The target is a CYTH domain-containing protein from the bacterial candidate phyla: MKFDQKIEKKSSEDNKVEEILKTLSVEGKDVNFDLEGKKYSFKYEYADTGEPGGGVDIYELLINKESVNESDERFIEVKKLFEKVYYIRARFEAP

The starting design is a 65-residue minibinder: SNLSYRIRKPLYLTFQEGLKQGISLDIAKRAGDIVIAEVERNGEENYSDEDAAQLMRDTIARLAQ

The binder's first two helices meet two mostly helical stretches of the target, Glu18 to Leu24 and Ile88 to Pro95. There, the target's Leu21, Ile88 and Phe92 offer a hydrophobic surface, alongside the positively charged Lys22, Arg89 and Arg91. All structures and outcomes here are computed predictions, not measurements. Each design is built on the best one so far, called the template, and compared with it.

## Design 1: Arg8 and Leu25

The substitutions are arginine 8 to leucine and leucine 25 to lysine. Arg8 lies along target Phe92, Glu93 and Ala94, hydrogen bonding to the backbone, while Leu25 touches target Glu18 and Leu21. Is the target now held more firmly?

No, far less firmly in the prediction, which finds no reliable placement for the binder. Leucine cannot make arginine's hydrogen bonds, and lysine puts a charge beside a hydrophobic residue, so either could be responsible.

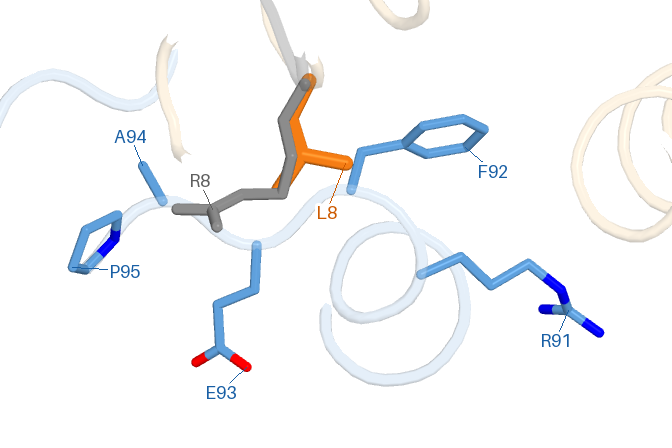
Arginine 8 to leucine, overlaid on the template's pose, with the old side chain gray, the new one orange and target Arg91 to Pro95 blue. These views use one predicted model apiece and draw its polar contacts as dashes; the text goes by what most predictions agree on, which may be fewer bonds.

## Design 2: Lys9 and Tyr12

On the binder's first helix, Lys9 has no steady target contact, and Tyr12 rests against target Arg89 and Phe92. Would changing lysine 9 to isoleucine and tyrosine 12 to phenylalanine disrupt binding?

No, predicted binding improves, and this becomes the template. Phe12 keeps the same partners, and Ile9 stays out of the interface. Binder Phe15 gains contact with target Leu21, and binder Leu19 with target Lys22, while binder Ile36 loses target Arg91. Shedding the hydroxyl may help the helix settle on a nonpolar surface, though Ile9 could contribute indirectly.

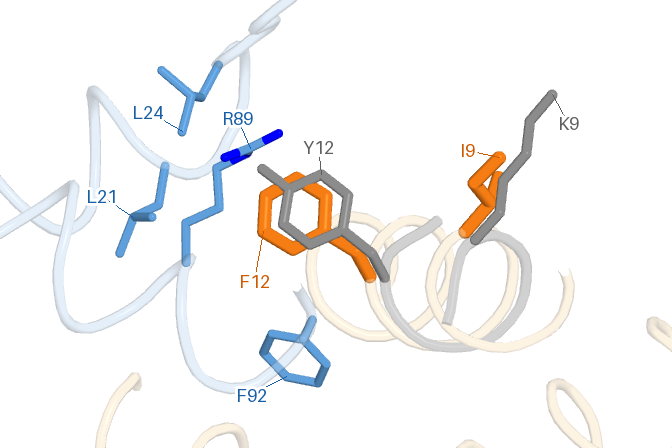
Tyrosine 12 to phenylalanine and lysine 9 to isoleucine, with target Leu21, Leu24, Arg89 and Phe92.

## Design 3: Arg8 and Lys29

Arg8 lies against target Phe92 to Ala94, and Lys29, on the second helix, touches target Ile88 near the like charge of Arg91. Before ordering arginine 8 to leucine with lysine 29 to arginine, should you expect binding to suffer?

Yes, it is predicted to suffer badly, with no dependable bound arrangement. Leu8, shared with design 1, is the likelier cause.

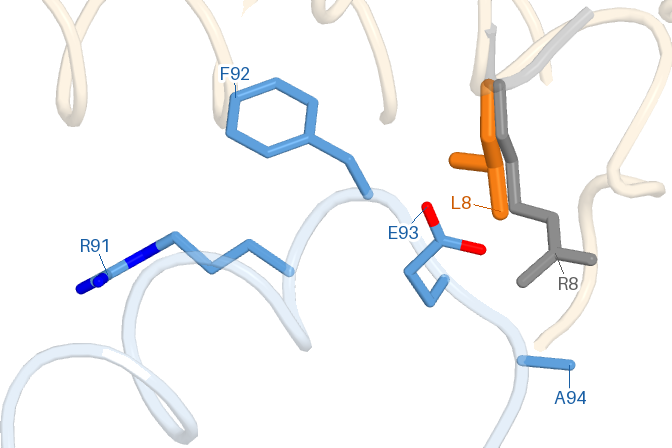
Arginine 8 to leucine, overlaid on the template's pose beside target Arg91 to Ala94.

## Design 4: Lys29 and Asp49

Here lysine 29 to arginine comes with aspartate 49 to glutamate. Lys29 touches target Ile88, while Asp49, on the third helix, has no steady partner on the target. What does this pair do to the interaction?

It tightens the modelled interaction, and both substitutions join the template. Arg29 still touches Ile88 and, though also positive, no longer sits close to target Arg91, which may ease repulsion. Binder Ile36 regains Arg91, and binder Met56 loses a contact with target Phe92. Glu49 remains outside the interface, but its share of the gain cannot be separated.

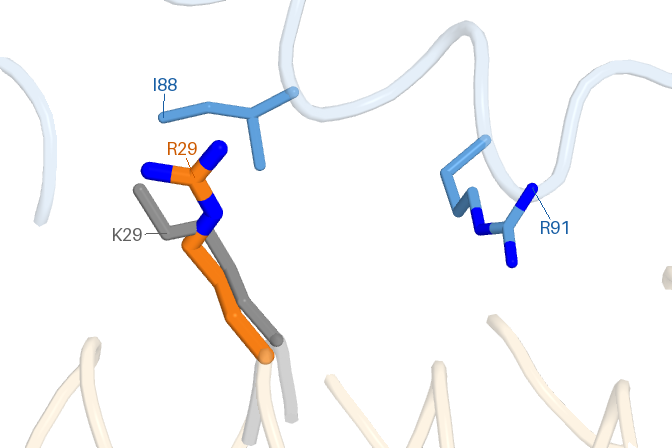
Lysine 29 to arginine, with target Ile88 and Arg91.

## Design 5: Leu19 and Gln65

Leu19 leans on target Leu21 and Lys22, while Gln65, the binder's last residue, makes no lasting contact. Does changing leucine 19 to alanine and glutamine 65 to lysine give a firmer hold?

No, the predicted hold is far weaker, and the binder's position becomes uncertain. Alanine is probably too short to cover the surface that leucine reaches.

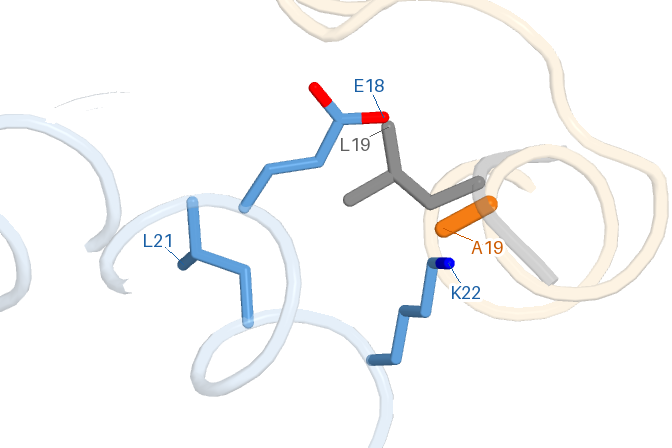
Leucine 19 to alanine, overlaid on the template's pose beside target Glu18, Leu21 and Lys22.

## Design 6: Phe12 and Leu19

Phe12 touches target Arg89 and Phe92, and Leu19 touches target Leu21 and Lys22. Would phenylalanine 12 to tyrosine with leucine 19 to tyrosine disturb binding?

Yes, predicted binding is severely disrupted, and no clear complex emerges. The starting design docks with Tyr12, so suspicion falls more on Tyr19, whose larger, rigid ring may not fit leucine's space.

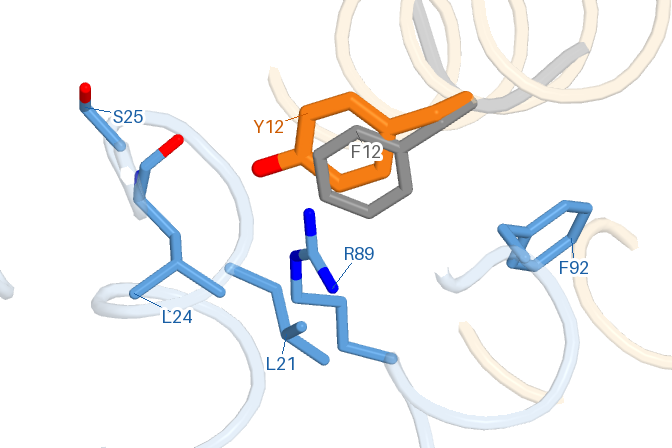
Phenylalanine 12 to tyrosine, overlaid on the template's pose beside target Leu21, Leu24, Arg89 and Phe92.

## Design 7: Phe15 and Leu63

Phe15 spans target Leu21 and Phe92, while Leu63, on the third helix, has no steady target contact. If you ordered phenylalanine 15 to tyrosine with leucine 63 to isoleucine, would binding be hurt?

Yes, greatly, according to the prediction, and the new contacts are too uncertain to read. A plausible reason is that tyrosine's hydroxyl gives up water in a hydrophobic spot without finding a new hydrogen bond.

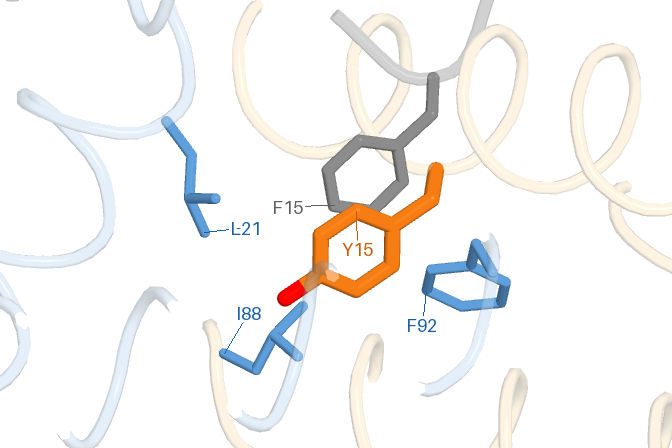
Phenylalanine 15 to tyrosine, with target Leu21, Ile88 and Phe92.

## Design 8: Phe15 and Arg29

Phe15 contacts target Leu21 and Phe92, and Arg29 contacts target Ile88. How do phenylalanine 15 to valine and arginine 29 to tryptophan affect the interaction?

They loosen it sharply in the model, though the binder still docks. Val15 keeps Phe92 but loses Leu21, and Trp29 touches target Ile88 and Arg91. Binder Phe12 now reaches Leu21, and binder Leu25 reaches Ile88. These added contacts may be a poor exchange for one ring linking both halves of the site, or the bulky tryptophan may carry its own cost.

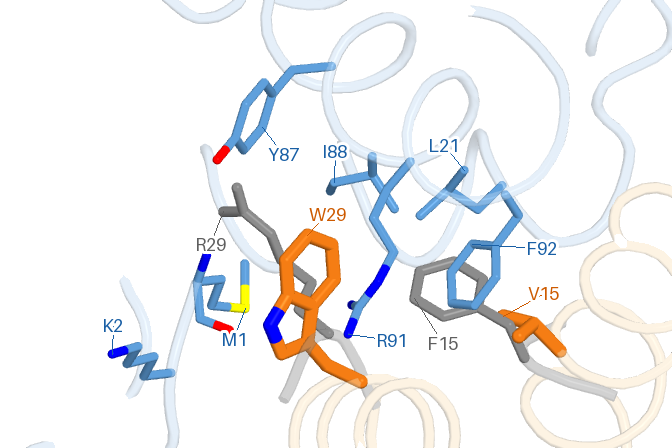
Arginine 29 to tryptophan and phenylalanine 15 to valine, with target Leu21, Tyr87, Ile88, Arg91 and Phe92.

## Design 9: Gln16 and Leu19

Gln16 hydrogen bonds to the backbone of target Leu21 and Leu24, and Leu19 sits against target Leu21 and Lys22. Do glutamine 16 to serine and leucine 19 to tryptophan leave the target more firmly bound?

No, it is expected to be much less firmly bound, and the binder has no settled position. Serine is probably too short for those hydrogen bonds, and tryptophan may crowd the neighbouring surface.

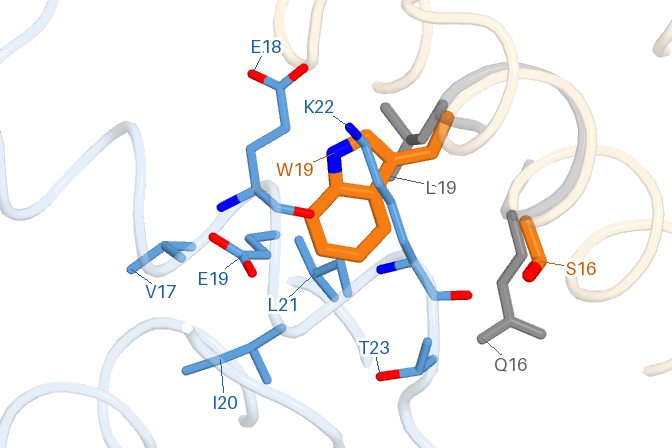
Leucine 19 to tryptophan and glutamine 16 to serine, overlaid on the template's pose beside target Val17 to Thr23.

## Design 10: Arg8 and Pro10

In this template, Arg8 touches target Phe92 and Glu93 and hydrogen bonds to the Glu93 backbone. Pro10 has no steady target contact. Would arginine 8 to leucine with proline 10 to valine disrupt binding?

Yes, computed binding falls steeply, with no trustworthy docking. Replacing proline could alter the first helix, but the recurring loss of Arg8 is the simpler explanation.

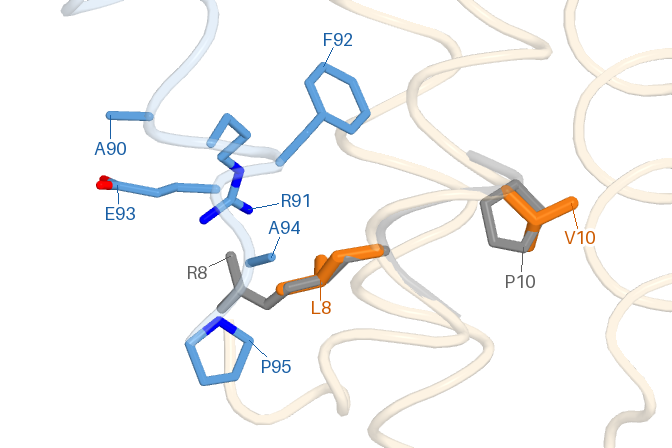
Arginine 8 to leucine and proline 10 to valine, overlaid on the template's pose beside target Ala90 to Pro95.

## Design 11: Gln16 and Ala64

Gln16 bonds to the target backbone at Leu21 and Leu24, while Ala64, on the third helix, lies outside the interface. Before glutamine 16 to methionine and alanine 64 to phenylalanine go on an order sheet, do they hurt binding?

Yes, predicted binding suffers heavily, and the complex is poorly defined. Methionine is about as long as glutamine but lacks its amide, which suggests that this position needs hydrogen bonding as well as reach. An effect of Phe64 remains possible.

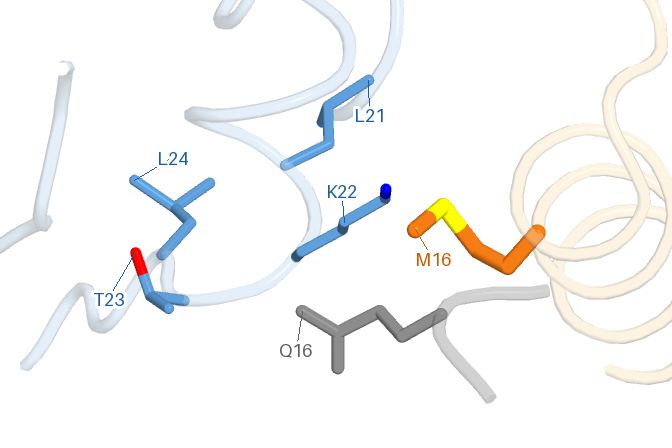
Glutamine 16 to methionine, with target Leu21 to Leu24.

## Design 12: Arg8 and Phe12

Arg8 meets target Phe92 and Glu93, and Phe12 meets target Arg89 and Phe92. What happens to the interaction with arginine 8 to leucine and phenylalanine 12 to tyrosine?

It is predicted to loosen greatly, leaving no credible placement. Both substitutions alter partners of Phe92, but Leu8 probably matters more, since the starting design accommodates Tyr12.

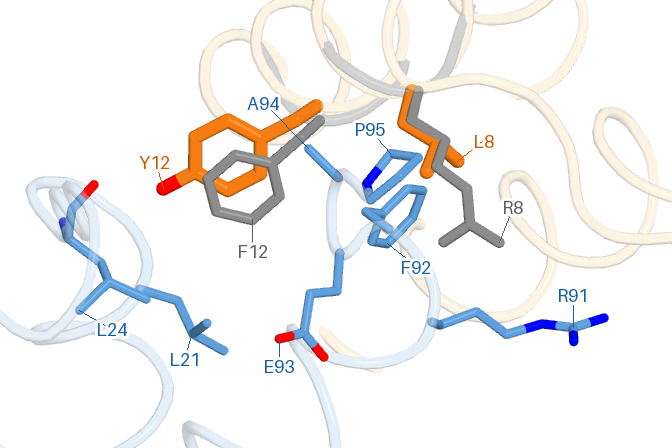
Phenylalanine 12 to tyrosine and arginine 8 to leucine, overlaid on the template's pose beside target Leu21, Leu24 and Arg91 to Pro95.

## Design 13: Gly32 and Asp33

On the second helix, Gly32 only grazes target Phe92, and Asp33 forms a salt bridge with target Arg91. Is the grip firmer after glycine 32 to valine and aspartate 33 to histidine?

No, the modelled grip is far weaker. Val32 presses on Phe92 and His33 lies against Arg91, but the salt bridge is gone. A mostly neutral histidine probably cannot replace that attraction, and valine may intrude on room that glycine leaves for Phe92.

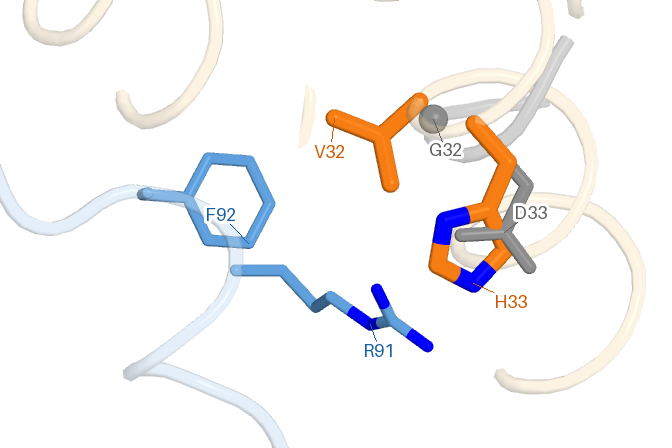
Aspartate 33 to histidine and glycine 32 to valine, with target Arg91 and Phe92.

## Design 14: Leu19 and Lys20

Leu19 and Lys20 both touch target Lys22, and Leu19 also covers target Leu21. Would leucine 19 to glutamine with lysine 20 to arginine upset binding?

Yes, severely in the prediction, which cannot place the binder with confidence. Arg20 preserves the charge, so the likelier problem is polar glutamine against hydrophobic Leu21.

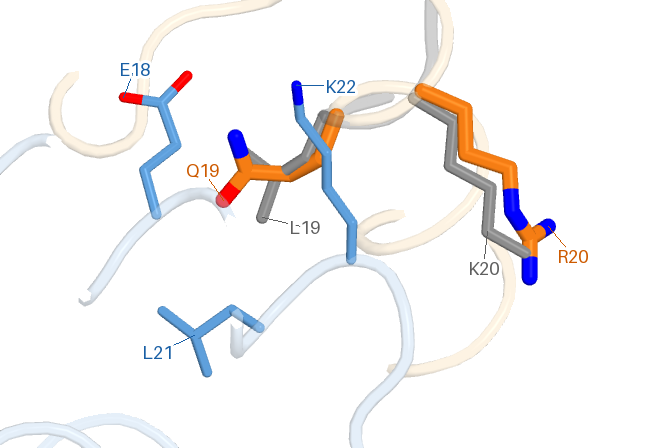
Leucine 19 to glutamine and lysine 20 to arginine, overlaid on the template's pose beside target Glu18, Leu21 and Lys22.

## Design 15: Arg8 and Leu25

Arginine 8 to leucine and leucine 25 to lysine return on the current template, where Arg8 contacts target Phe92 and Glu93, and Leu25 contacts target Glu18 and Leu21. Would ordering the pair now cost any binding?

Yes, predicted binding is again far poorer, without a reliable pose. The template's gains apparently cannot offset a lost backbone hydrogen bond and a charge beside Leu21.

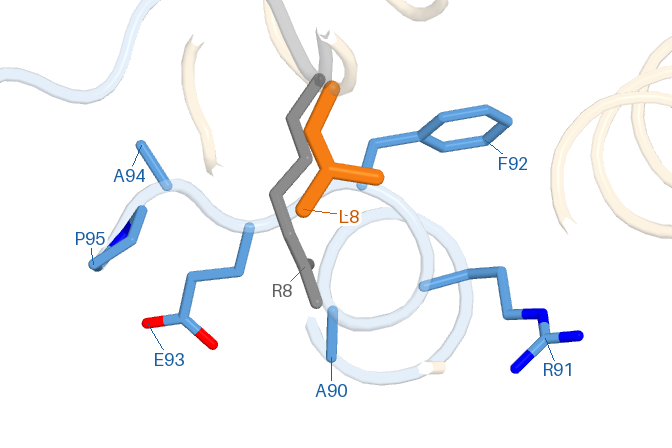
Arginine 8 to leucine, overlaid on the template's pose beside target Ala90 to Pro95.

## Design 16: Phe15 and Arg29

Phe15 bridges target Leu21 and Phe92, and Arg29 rests on target Ile88. What do phenylalanine 15 to tyrosine and arginine 29 to tyrosine do to the interaction?

They loosen the computed interaction greatly, and the docking is again uncertain. Together with design 7, this points to the hydroxyl at position 15, although a ring at 29 may also fit poorly.

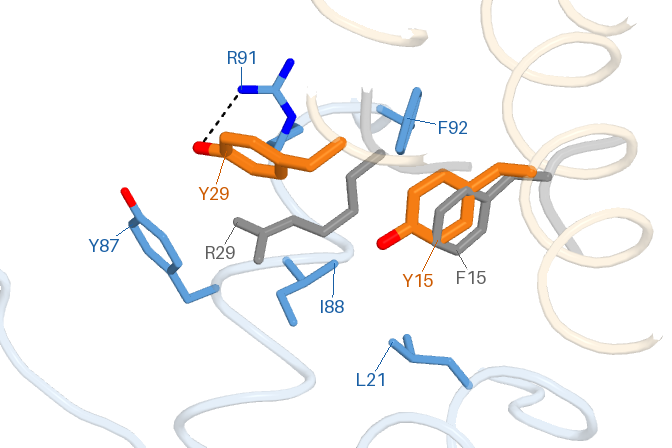
Phenylalanine 15 to tyrosine and arginine 29 to tyrosine, with target Leu21, Tyr87, Ile88, Arg91 and Phe92.

## What the target favors

Design 4 is the best overall. It carries lysine 9 to isoleucine, tyrosine 12 to phenylalanine, lysine 29 to arginine and aspartate 49 to glutamate. It is predicted to bind far better than the start, though its modelled interface is only moderately confident.

Its sequence is: SNLSYRIRIPLFLTFQEGLKQGISLDIARRAGDIVIAEVERNGEENYSEEDAAQLMRDTIARLAQ

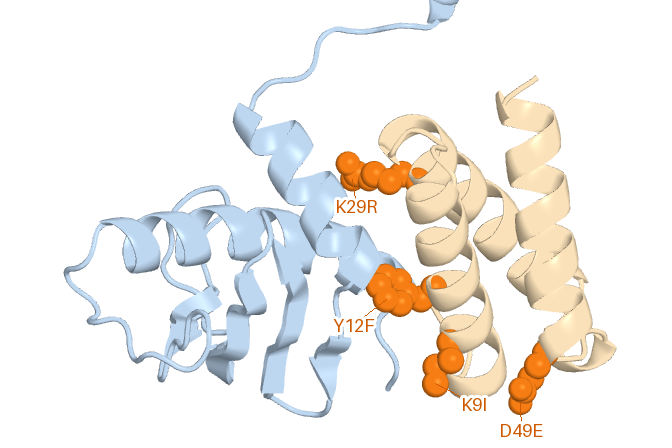
The final complex, with the target pale blue, the binder pale orange and side chains that differ from the start as orange spheres.

Because the substitutions come in pairs, the needs of single positions are inferences. The predictions favor a hydrophobic binder face: Leu11, Phe12 and Ile36 around target Phe92, Leu19 and Leu25 against target Leu21, and Phe15 linking the two. Around that face they favor polar binder residues with specific partners: Arg8 and Gln16 to hydrogen bond with the target backbone, Asp33 to pair with target Arg91, and Arg29 to lie along target Ile88.

They argue against leucine at binder position 8, tyrosine or valine at 15, losing the amide at 16, and a tiny, polar or aromatic side chain at 19. With less certainty, they also discourage lysine at 25, a ring at 29, and enlarging Gly32 while removing the negative charge at 33.